The target was subunit IIB of a PTS sugar transporter from an unclassified Anaerolineae bacterium, possibly just one domain of the full protein. The site lay across short helices and neighbouring loops, where hydrophobic side chains mixed with serines and charges of both signs.

Target sequence: MEIKTACGAGQGSSLVLRMWTEDVVKEMGIEARVESMDVSAARSAKCDLVLTSKALVEVVSSPNHETRWVTNYIDKVSIREQLEAFCDGHGISYKKKGE

Starting antibody Fv: VH: EVQLVQSGAEVKKPGASVKVSCKASGYDFTKGLLYWVRQAPGQGLEWIGEIIPVINEKNFNEKFKSRATLTVDTSTSTAYLELSSLRSEDTAVYYCARYSNFKYWGQGTLVTVSS VL: DIQMTQSPSSLSASVGDRVTITCKASQNINKLLAWFQQKPGKAPKGLIRSASTLLSGVPSRFSGSGSGTDFTLTISSLQPEDFATYYCQQHSSFPYTFGQGTKVEIK

Co-folded model of the target and the binder:
Amino acid sequence: MEIKTACGAGQGSSLVLRMWTEDVVKEMGIEARVESMDVSAARSAKCDLVLTSKALVEVVSSPNHETRWVTNYIDKVSIREQLEAFCDGHGISYKKKGE
Amino acid sequence: EVQLVQSGAEVKKPGASVKVSCKASGYDFTKGLLYWVRQAPGQGLEWIGEIIPVINEKNFNEKFKSRATLTVDTSTSTAYLELSSLRSEDTAVYYCARYSNFKYWGQGTLVTVSS
Amino acid sequence: DIQMTQSPSSLSASVGDRVTITCKASQNINKLLAWFQQKPGKAPKGLIRSASTLLSGVPSRFSGSGSGTDFTLTISSLQPEDFATYYCQQHSSFPYTFGQGTKVEIK
Repeated sequence: MEIKTACGAGQGSSLVLRMWTEDVVKEMGIEARVESMDVSAARSAKCDLVLTSKALVEVVSSPNHETRWVTNYIDKVSIREQLEAFCDGHGISYKKKGE
Repeated sequence: EVQLVQSGAEVKKPGASVKVSCKASGYDFTKGLLYWVRQAPGQGLEWIGEIIPVINEKNFNEKFKSRATLTVDTSTSTAYLELSSLRSEDTAVYYCARYSNFKYWGQGTLVTVSS
Repeated sequence: DIQMTQSPSSLSASVGDRVTITCKASQNINKLLAWFQQKPGKAPKGLIRSASTLLSGVPSRFSGSGSGTDFTLTISSLQPEDFATYYCQQHSSFPYTFGQGTKVEIK
């Protein structure tokens, strides 16, 4: 599956979210490609999931992808909660935390 | 309730500049984006560009990119469109609108460019 | 630029009529299309986003359908307040172009 990260001003916050999201994907044992992208490009992106911030969720929401937002870009718990919710909604199996 | 209130009508000469304001209220100005549209008398709608206030990111119709400036003042929840090097064909009503909820538009600002 | 073509350019209808307006995109825009209503001397007002999602406060007699290049706005039973000009707009790529408009007049 394809996941895009698009959040906040400057490239640093999107890259941090990308890095943590990649770590969580690996810990969950799911097959996913994670890429950062510009906020403007995220609105028309065709992918499975866009992860963003609360301030930007209205900007990036689109029928071309599911959109979810995280409360803290450096908090893997927040990211994992959103990825688990996405996987649960789509019937995608993943490793539970502490496996 | 969401409101977008624009500055008053302007009369300008060719070659001048105009700056139209759009003051937002009733929602968190740092969420979402505003875009600008114009309508020449008796004509259809033309998209000018947009601004995302929280990150100050701007996107333009290439037709206007060299003459248009989009800015925001988050402390006053106000967006601005400045259009320079005005021509008679720039005579139009200029609107601001909220992208994600197109229900709310500004009342429009008539800019008349005449010699 | 993506060209948006509306049909018809104008129509005359009576209160109670079913009205259908079409919008065709010059390339695939998926469902990234909005519909607007504009009355003379007033700002445009959004009706539908994402091809078929009715905005809050918009009467249920309005509906939208379509995907790809062909889109339809339908008014199931025209009311006196629905006489206006209707525009579609694509949100797939910059510039976000509008159709030329469809004027709905009283017969």

Each chain was numbered sequentially, and binder residues are labelled heavy or light. Every structure and outcome here was computed, not measured.

The starting design had no reliably modelled pose, so its residues had no assignable contacts. The first mutant combined heavy L33Y in CDR-H1 with light F94R in CDR-L3. For this binder, the pair was predicted to hinder binding. The pose remained uncertain, and neither mutation could be singled out.

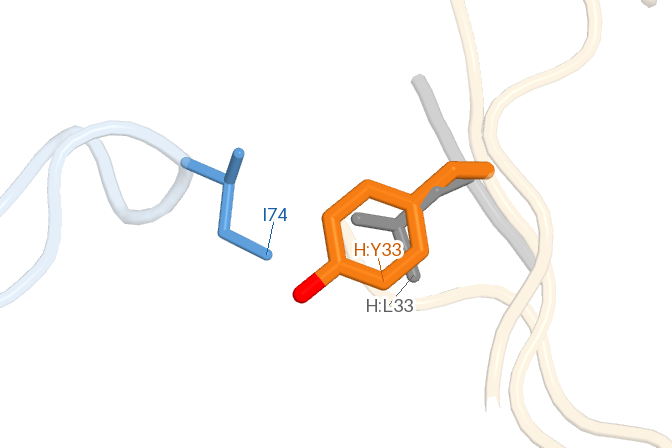
Heavy L33Y near target Ile74, with the old binder overlaid on the new pose; in close-ups, old side chains are gray, new ones orange and target residues blue. Only one of the repeated predictions is pictured each time, with dashes for its possible hydrogen bonds; only those that persist from model to model count as bonds in the text.

Heavy L33A trimmed the same leucine to a methyl group. The change decreased predicted affinity, and without a dependable pose, contacts could not say why.

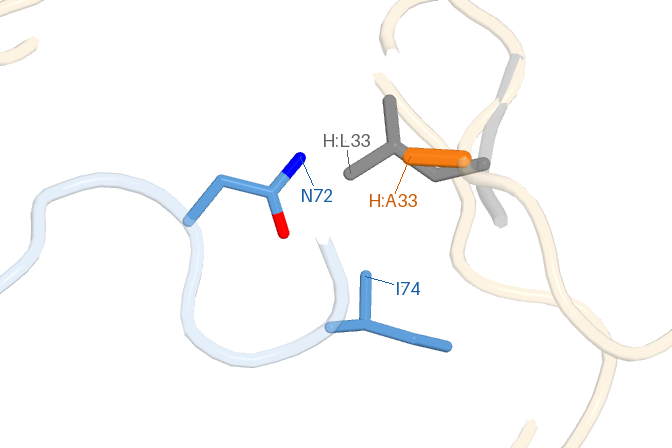
Heavy L33A near target Asn72 and Ile74, with the old binder overlaid.

Heavy G32I/R98M added bulk to CDR-H1 and removed a positive charge at the base of CDR-H3. This mutant was expected to bind more weakly than the starting design. Its placement stayed unresolved, though losing glycine's flexibility or arginine's charge could have mattered.

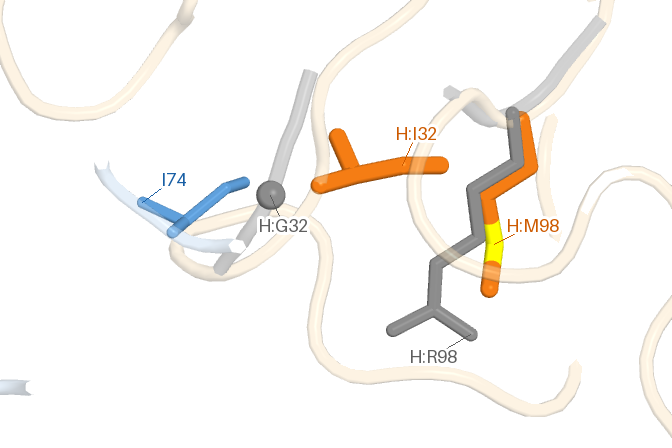
Heavy G32I/R98M near target Ile74, with the old binder overlaid.

Light S92Y put a large aromatic ring in place of a CDR-L3 serine. It was a setback for predicted binding, with no trustworthy interface to interpret.

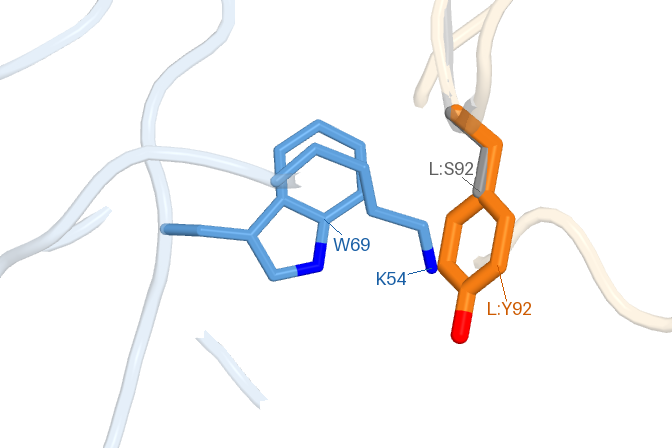
Light S92Y near target Lys54 and Trp69, with the old binder overlaid.

Heavy L33F kept that CDR-H1 position hydrophobic but made it aromatic. Introducing it lowered computed affinity and left the pose unsettled. In this background, neither a larger nor a smaller side chain had bettered leucine.

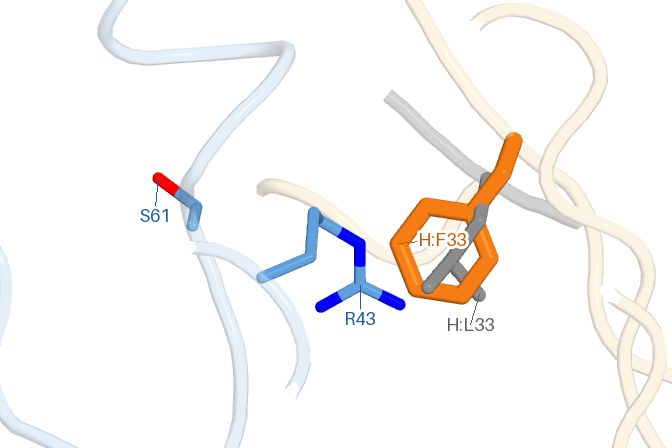
Heavy L33F near target Arg43 and Ser61, with the old binder overlaid.

Heavy V54I lengthened a branched CDR-H2 side chain by one carbon. Even this conservative mutation was predicted to hinder binding, for reasons the uncertain model did not reveal.

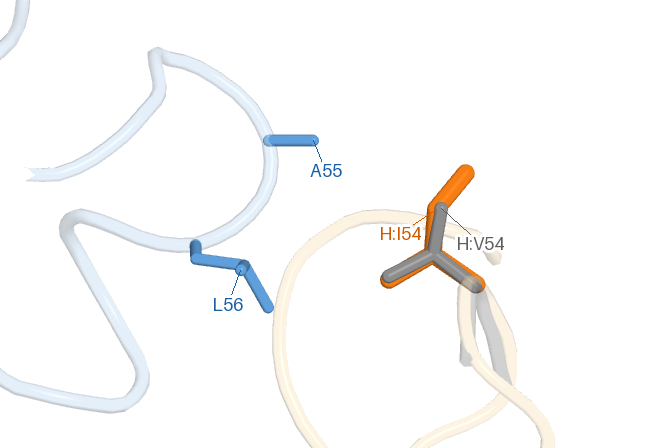
Heavy V54I beside target Ala55 and Leu56.

Light N30D/S92D placed negative charges in CDR-L1 and CDR-L3. Together they left predicted affinity about the same. No firm pose emerged, and the pair was not kept.

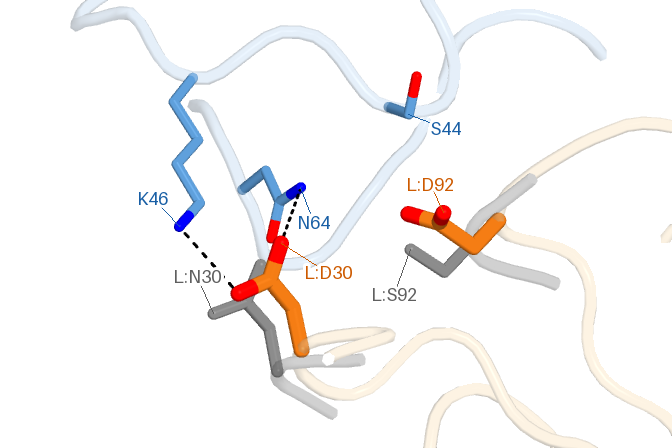
Light N30D/S92D beside target Ser44, Lys46 and Asn64.

Heavy Y99I exchanged a CDR-H3 tyrosine for a branched aliphatic residue. The mutant was computed to bind more weakly than the starting design. It had given up both a ring and a hydroxyl, but no contacts showed which mattered.

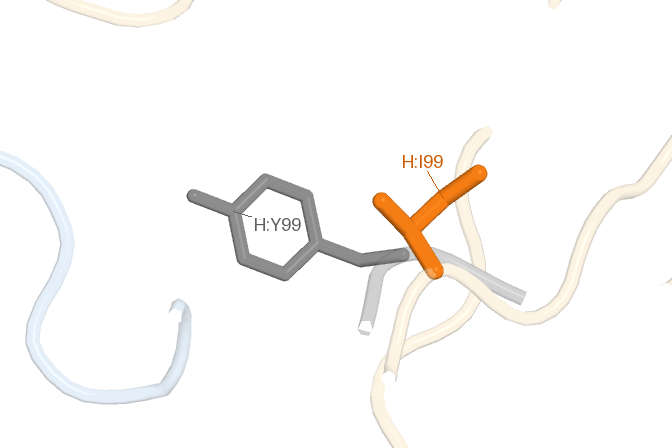
Heavy Y99I, with the old binder overlaid and no target residue close enough to draw.

Light K31I replaced a flexible, charged CDR-L1 side chain with a shorter hydrophobic one. This was a setback for modelled binding, again without a credible pose to explain it.

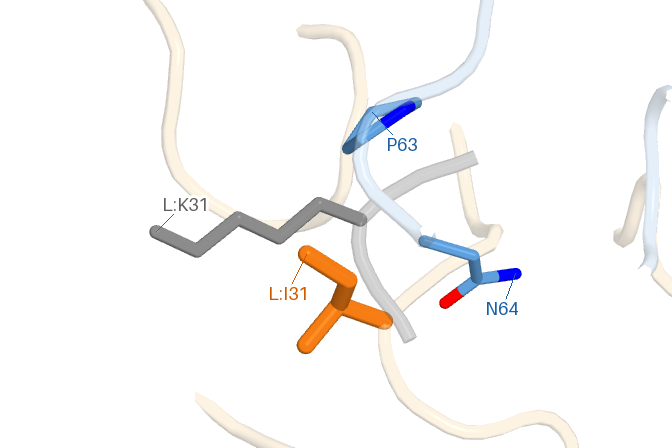
Light K31I beside target Pro63 and Asn64.

Heavy E57Q turned a CDR-H2 glutamate, with no known partner, into a neutral amide of similar size. Introducing it raised predicted affinity greatly, and this became the best design so far. The antibody now took a defined pose, with heavy Gln57 hydrogen-bonded to target Asp38 and Ser40. Glutamate there would probably have repelled Asp38, and it could only accept hydrogen bonds. Glutamine removed the charge and supplied a donor while keeping the same reach.

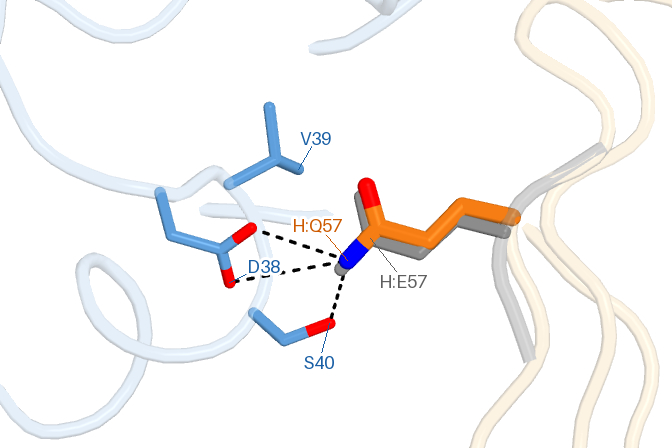
Heavy E57Q beside target Asp38, Val39 and Ser40.

Light L32I altered a CDR-L1 leucine that rested against target Ser44 and Pro63. For this binder, it was predicted to hinder binding, so leucine stayed. The isoleucine only grazed those residues, along with target Arg43, Ser62 and Asn64. Light Asn30 gained a hydrogen bond to target Asn64, but heavy Ile55 lost its packing against target Ala9. Isoleucine branches closer to the backbone than leucine does, and that shape probably fitted this surface less snugly.

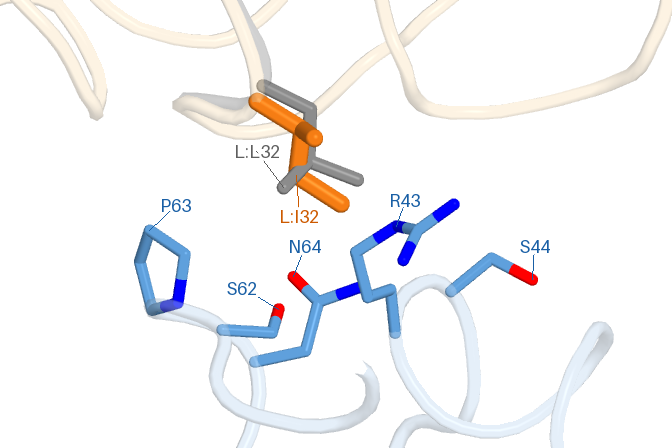
Light L32I among target Arg43, Ser44, Ser62, Pro63 and Asn64.

Heavy K31H replaced a CDR-H1 lysine that lay against target Lys54, with their positive charges close together. The change increased predicted affinity and was carried forward with heavy E57Q. Heavy His31 packed against both Lys54 and Ala55 of the target, while heavy Tyr99 gained a hydrogen bond to target Arg43. Histidine is mostly uncharged at neutral pH, so it likely relieved the repulsion while offering a flat ring for packing.

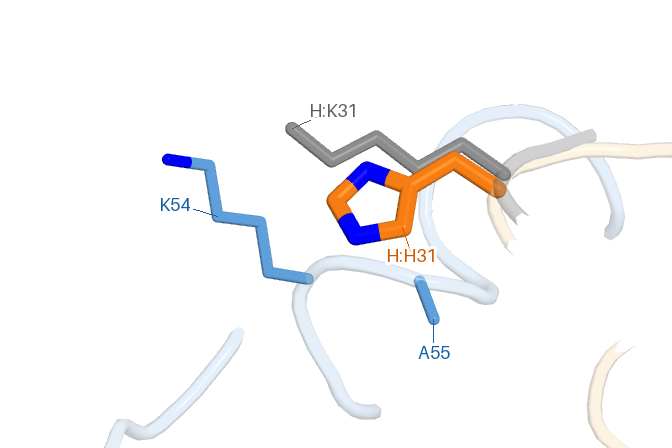
Heavy K31H beside target Lys54 and Ala55.

The next mutant paired heavy Q57Y with light K31V. The glutamine had been hydrogen-bonded to target Asp38 and Ser40, and the lysine had leaned on target Pro63. This binder was expected to bind far more weakly than the best design so far, and it was dropped. The defined pose disappeared. Tyrosine may have been too bulky to reproduce the amide's bonds, and valine too short to reach the proline. Their effects could not be separated, although light K31I had also fared poorly on its own.

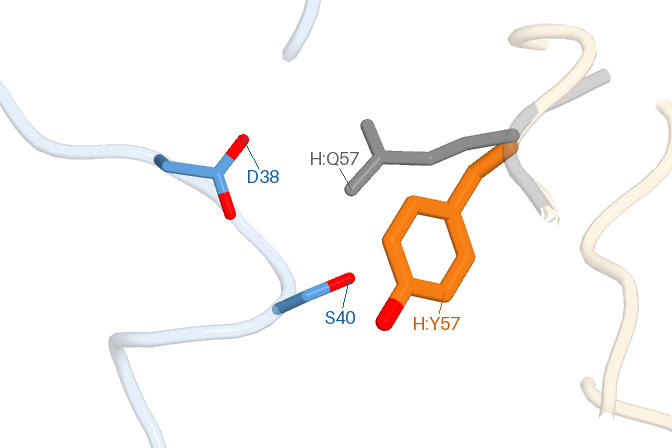
Heavy Q57Y beside target Asp38 and Ser40, with the mutant overlaid on the earlier design's pose.

Heavy L33A and light N30D then came together. The leucine had packed against target Val59, while the asparagine had hydrogen-bonded to target Lys46 and touched Asn64. The pair was an improvement for predicted binding, and both were kept. Light Asp30 formed a salt bridge with Lys46 and added a hydrogen bond to Asn64. Heavy Ala33 only brushed target Arg43 and Val59, but heavy Tyr99 now packed against Val59.

The complementary charge plausibly helped, and alanine may have made room for the tyrosine, though neither mutation was tested alone here. In the starting design, heavy L33A had lowered predicted affinity, and light N30D with S92D had made little difference. Their value may therefore have depended on each other or on an established pose.

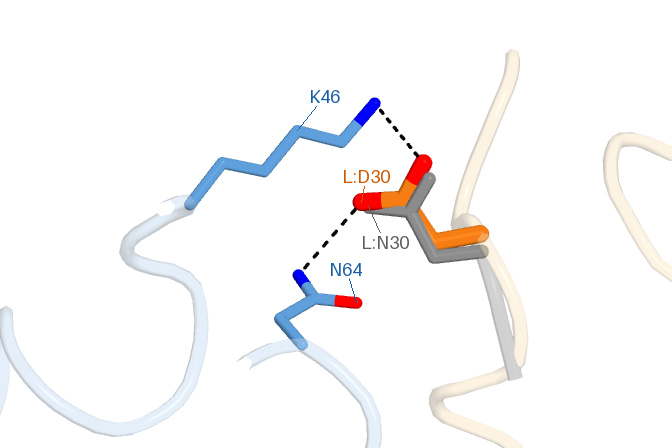
Light N30D beside target Lys46 and Asn64.

Light H91L/S92N changed neighbouring CDR-L3 residues. The histidine had no consistent target contact, and the serine only skimmed target Ser44. Introducing the pair kept computed affinity about level, and it was not adopted. Light Leu91 found no steady partner and light Asn92 still just grazed Ser44, suggesting that both sat at the margin of the interface. Heavy Gln57 lost its hydrogen bond to target Asp38, which hinted that removing the original negative charge had mattered more than making that particular bond.

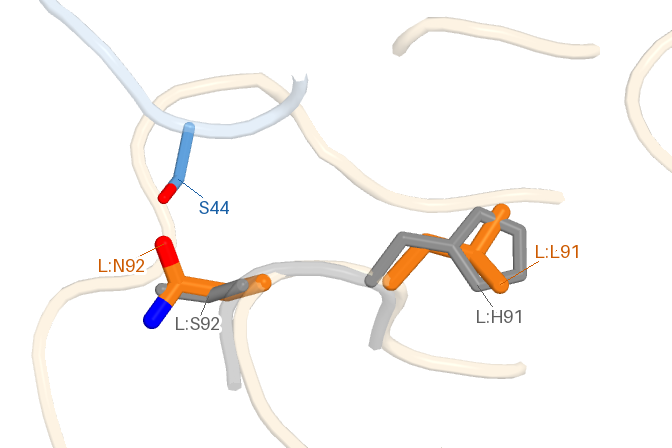
Light H91L/S92N near target Ser44.

Heavy Y99H with light Y96G replaced a tyrosine in each CDR3. The heavy one had packed against target Arg43 and Val59, and the light one had hydrogen-bonded to Arg43. For this binder, the pair was predicted to hinder binding and was discarded. Heavy His99 still met Arg43 but no longer packed against Val59, and light Gly96 made no lasting contact. The smaller residues probably left both target side chains less well covered, though the loss could not be assigned to either mutation.

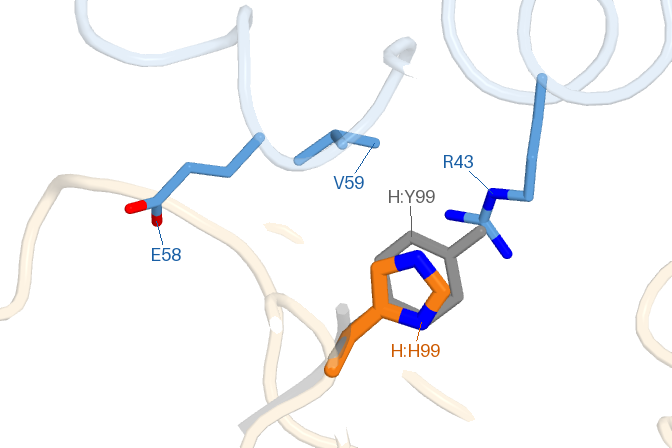
Heavy Y99H beside target Arg43, Glu58 and Val59.

The best design overall carried heavy K31H/L33A/E57Q and light N30D. It was predicted to bind far better than the starting design, with a confidently modelled interface.

Final sequences: VH: EVQLVQSGAEVKKPGASVKVSCKASGYDFTHGALYWVRQAPGQGLEWIGEIIPVINQKNFNEKFKSRATLTVDTSTSTAYLELSSLRSEDTAVYYCARYSNFKYWGQGTLVTVSS VL: DIQMTQSPSSLSASVGDRVTITCKASQNIDKLLAWFQQKPGKAPKGLIRSASTLLSGVPSRFSGSGSGTDFTLTISSLQPEDFATYYCQQHSSFPYTFGQGTKVEIK

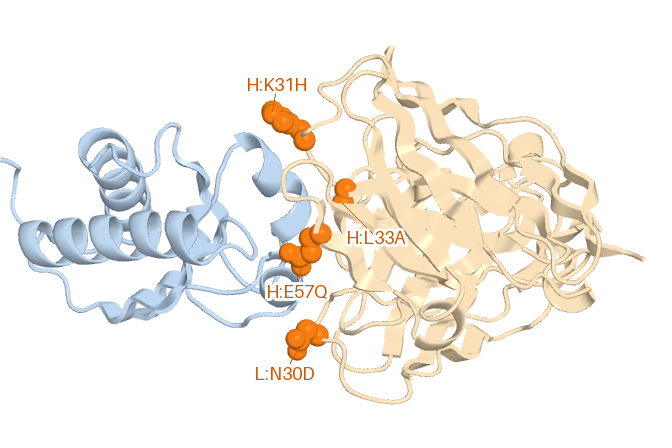
The whole final complex, with the target pale blue, the binder pale orange and side chains that differ from the start as orange spheres.

For this target, the predictions favored matching the local charges. The clearest preference was a neutral amide at heavy 57, facing target Asp38 and Ser40, with heavy Asn59 also bonding to Ser40. A largely neutral histidine at heavy 31 suited target Lys54. Opposite charges paired light Asp30 with target Lys46, heavy Arg98 with target Glu58, and heavy Glu50 with target Arg43. Heavy Tyr99 and light Tyr96 also engaged that arginine.

Close packing carried much of the rest, although many of these contacts were never tested individually. Heavy Ile52, Val54 and Ile55 covered target Val59, Ala55, Leu56, Gly8 and Val39, and the backbone of heavy Gly32 hydrogen-bonded to Ala55. Light Lys31, Leu32 and Ser50 gathered around target Pro63, and light Phe94 lay against target Ser40. Alanine at heavy 33 was favored only in the later background, alongside light Asp30.

The predictions argued against an acid facing target Asp38, a lysine beside target Lys54, isoleucine at light 32, and shrinking the heavy 99 and light 96 tyrosines together. They favored neutral or complementary side chains opposite the target's charges, shaped to preserve the surrounding packing.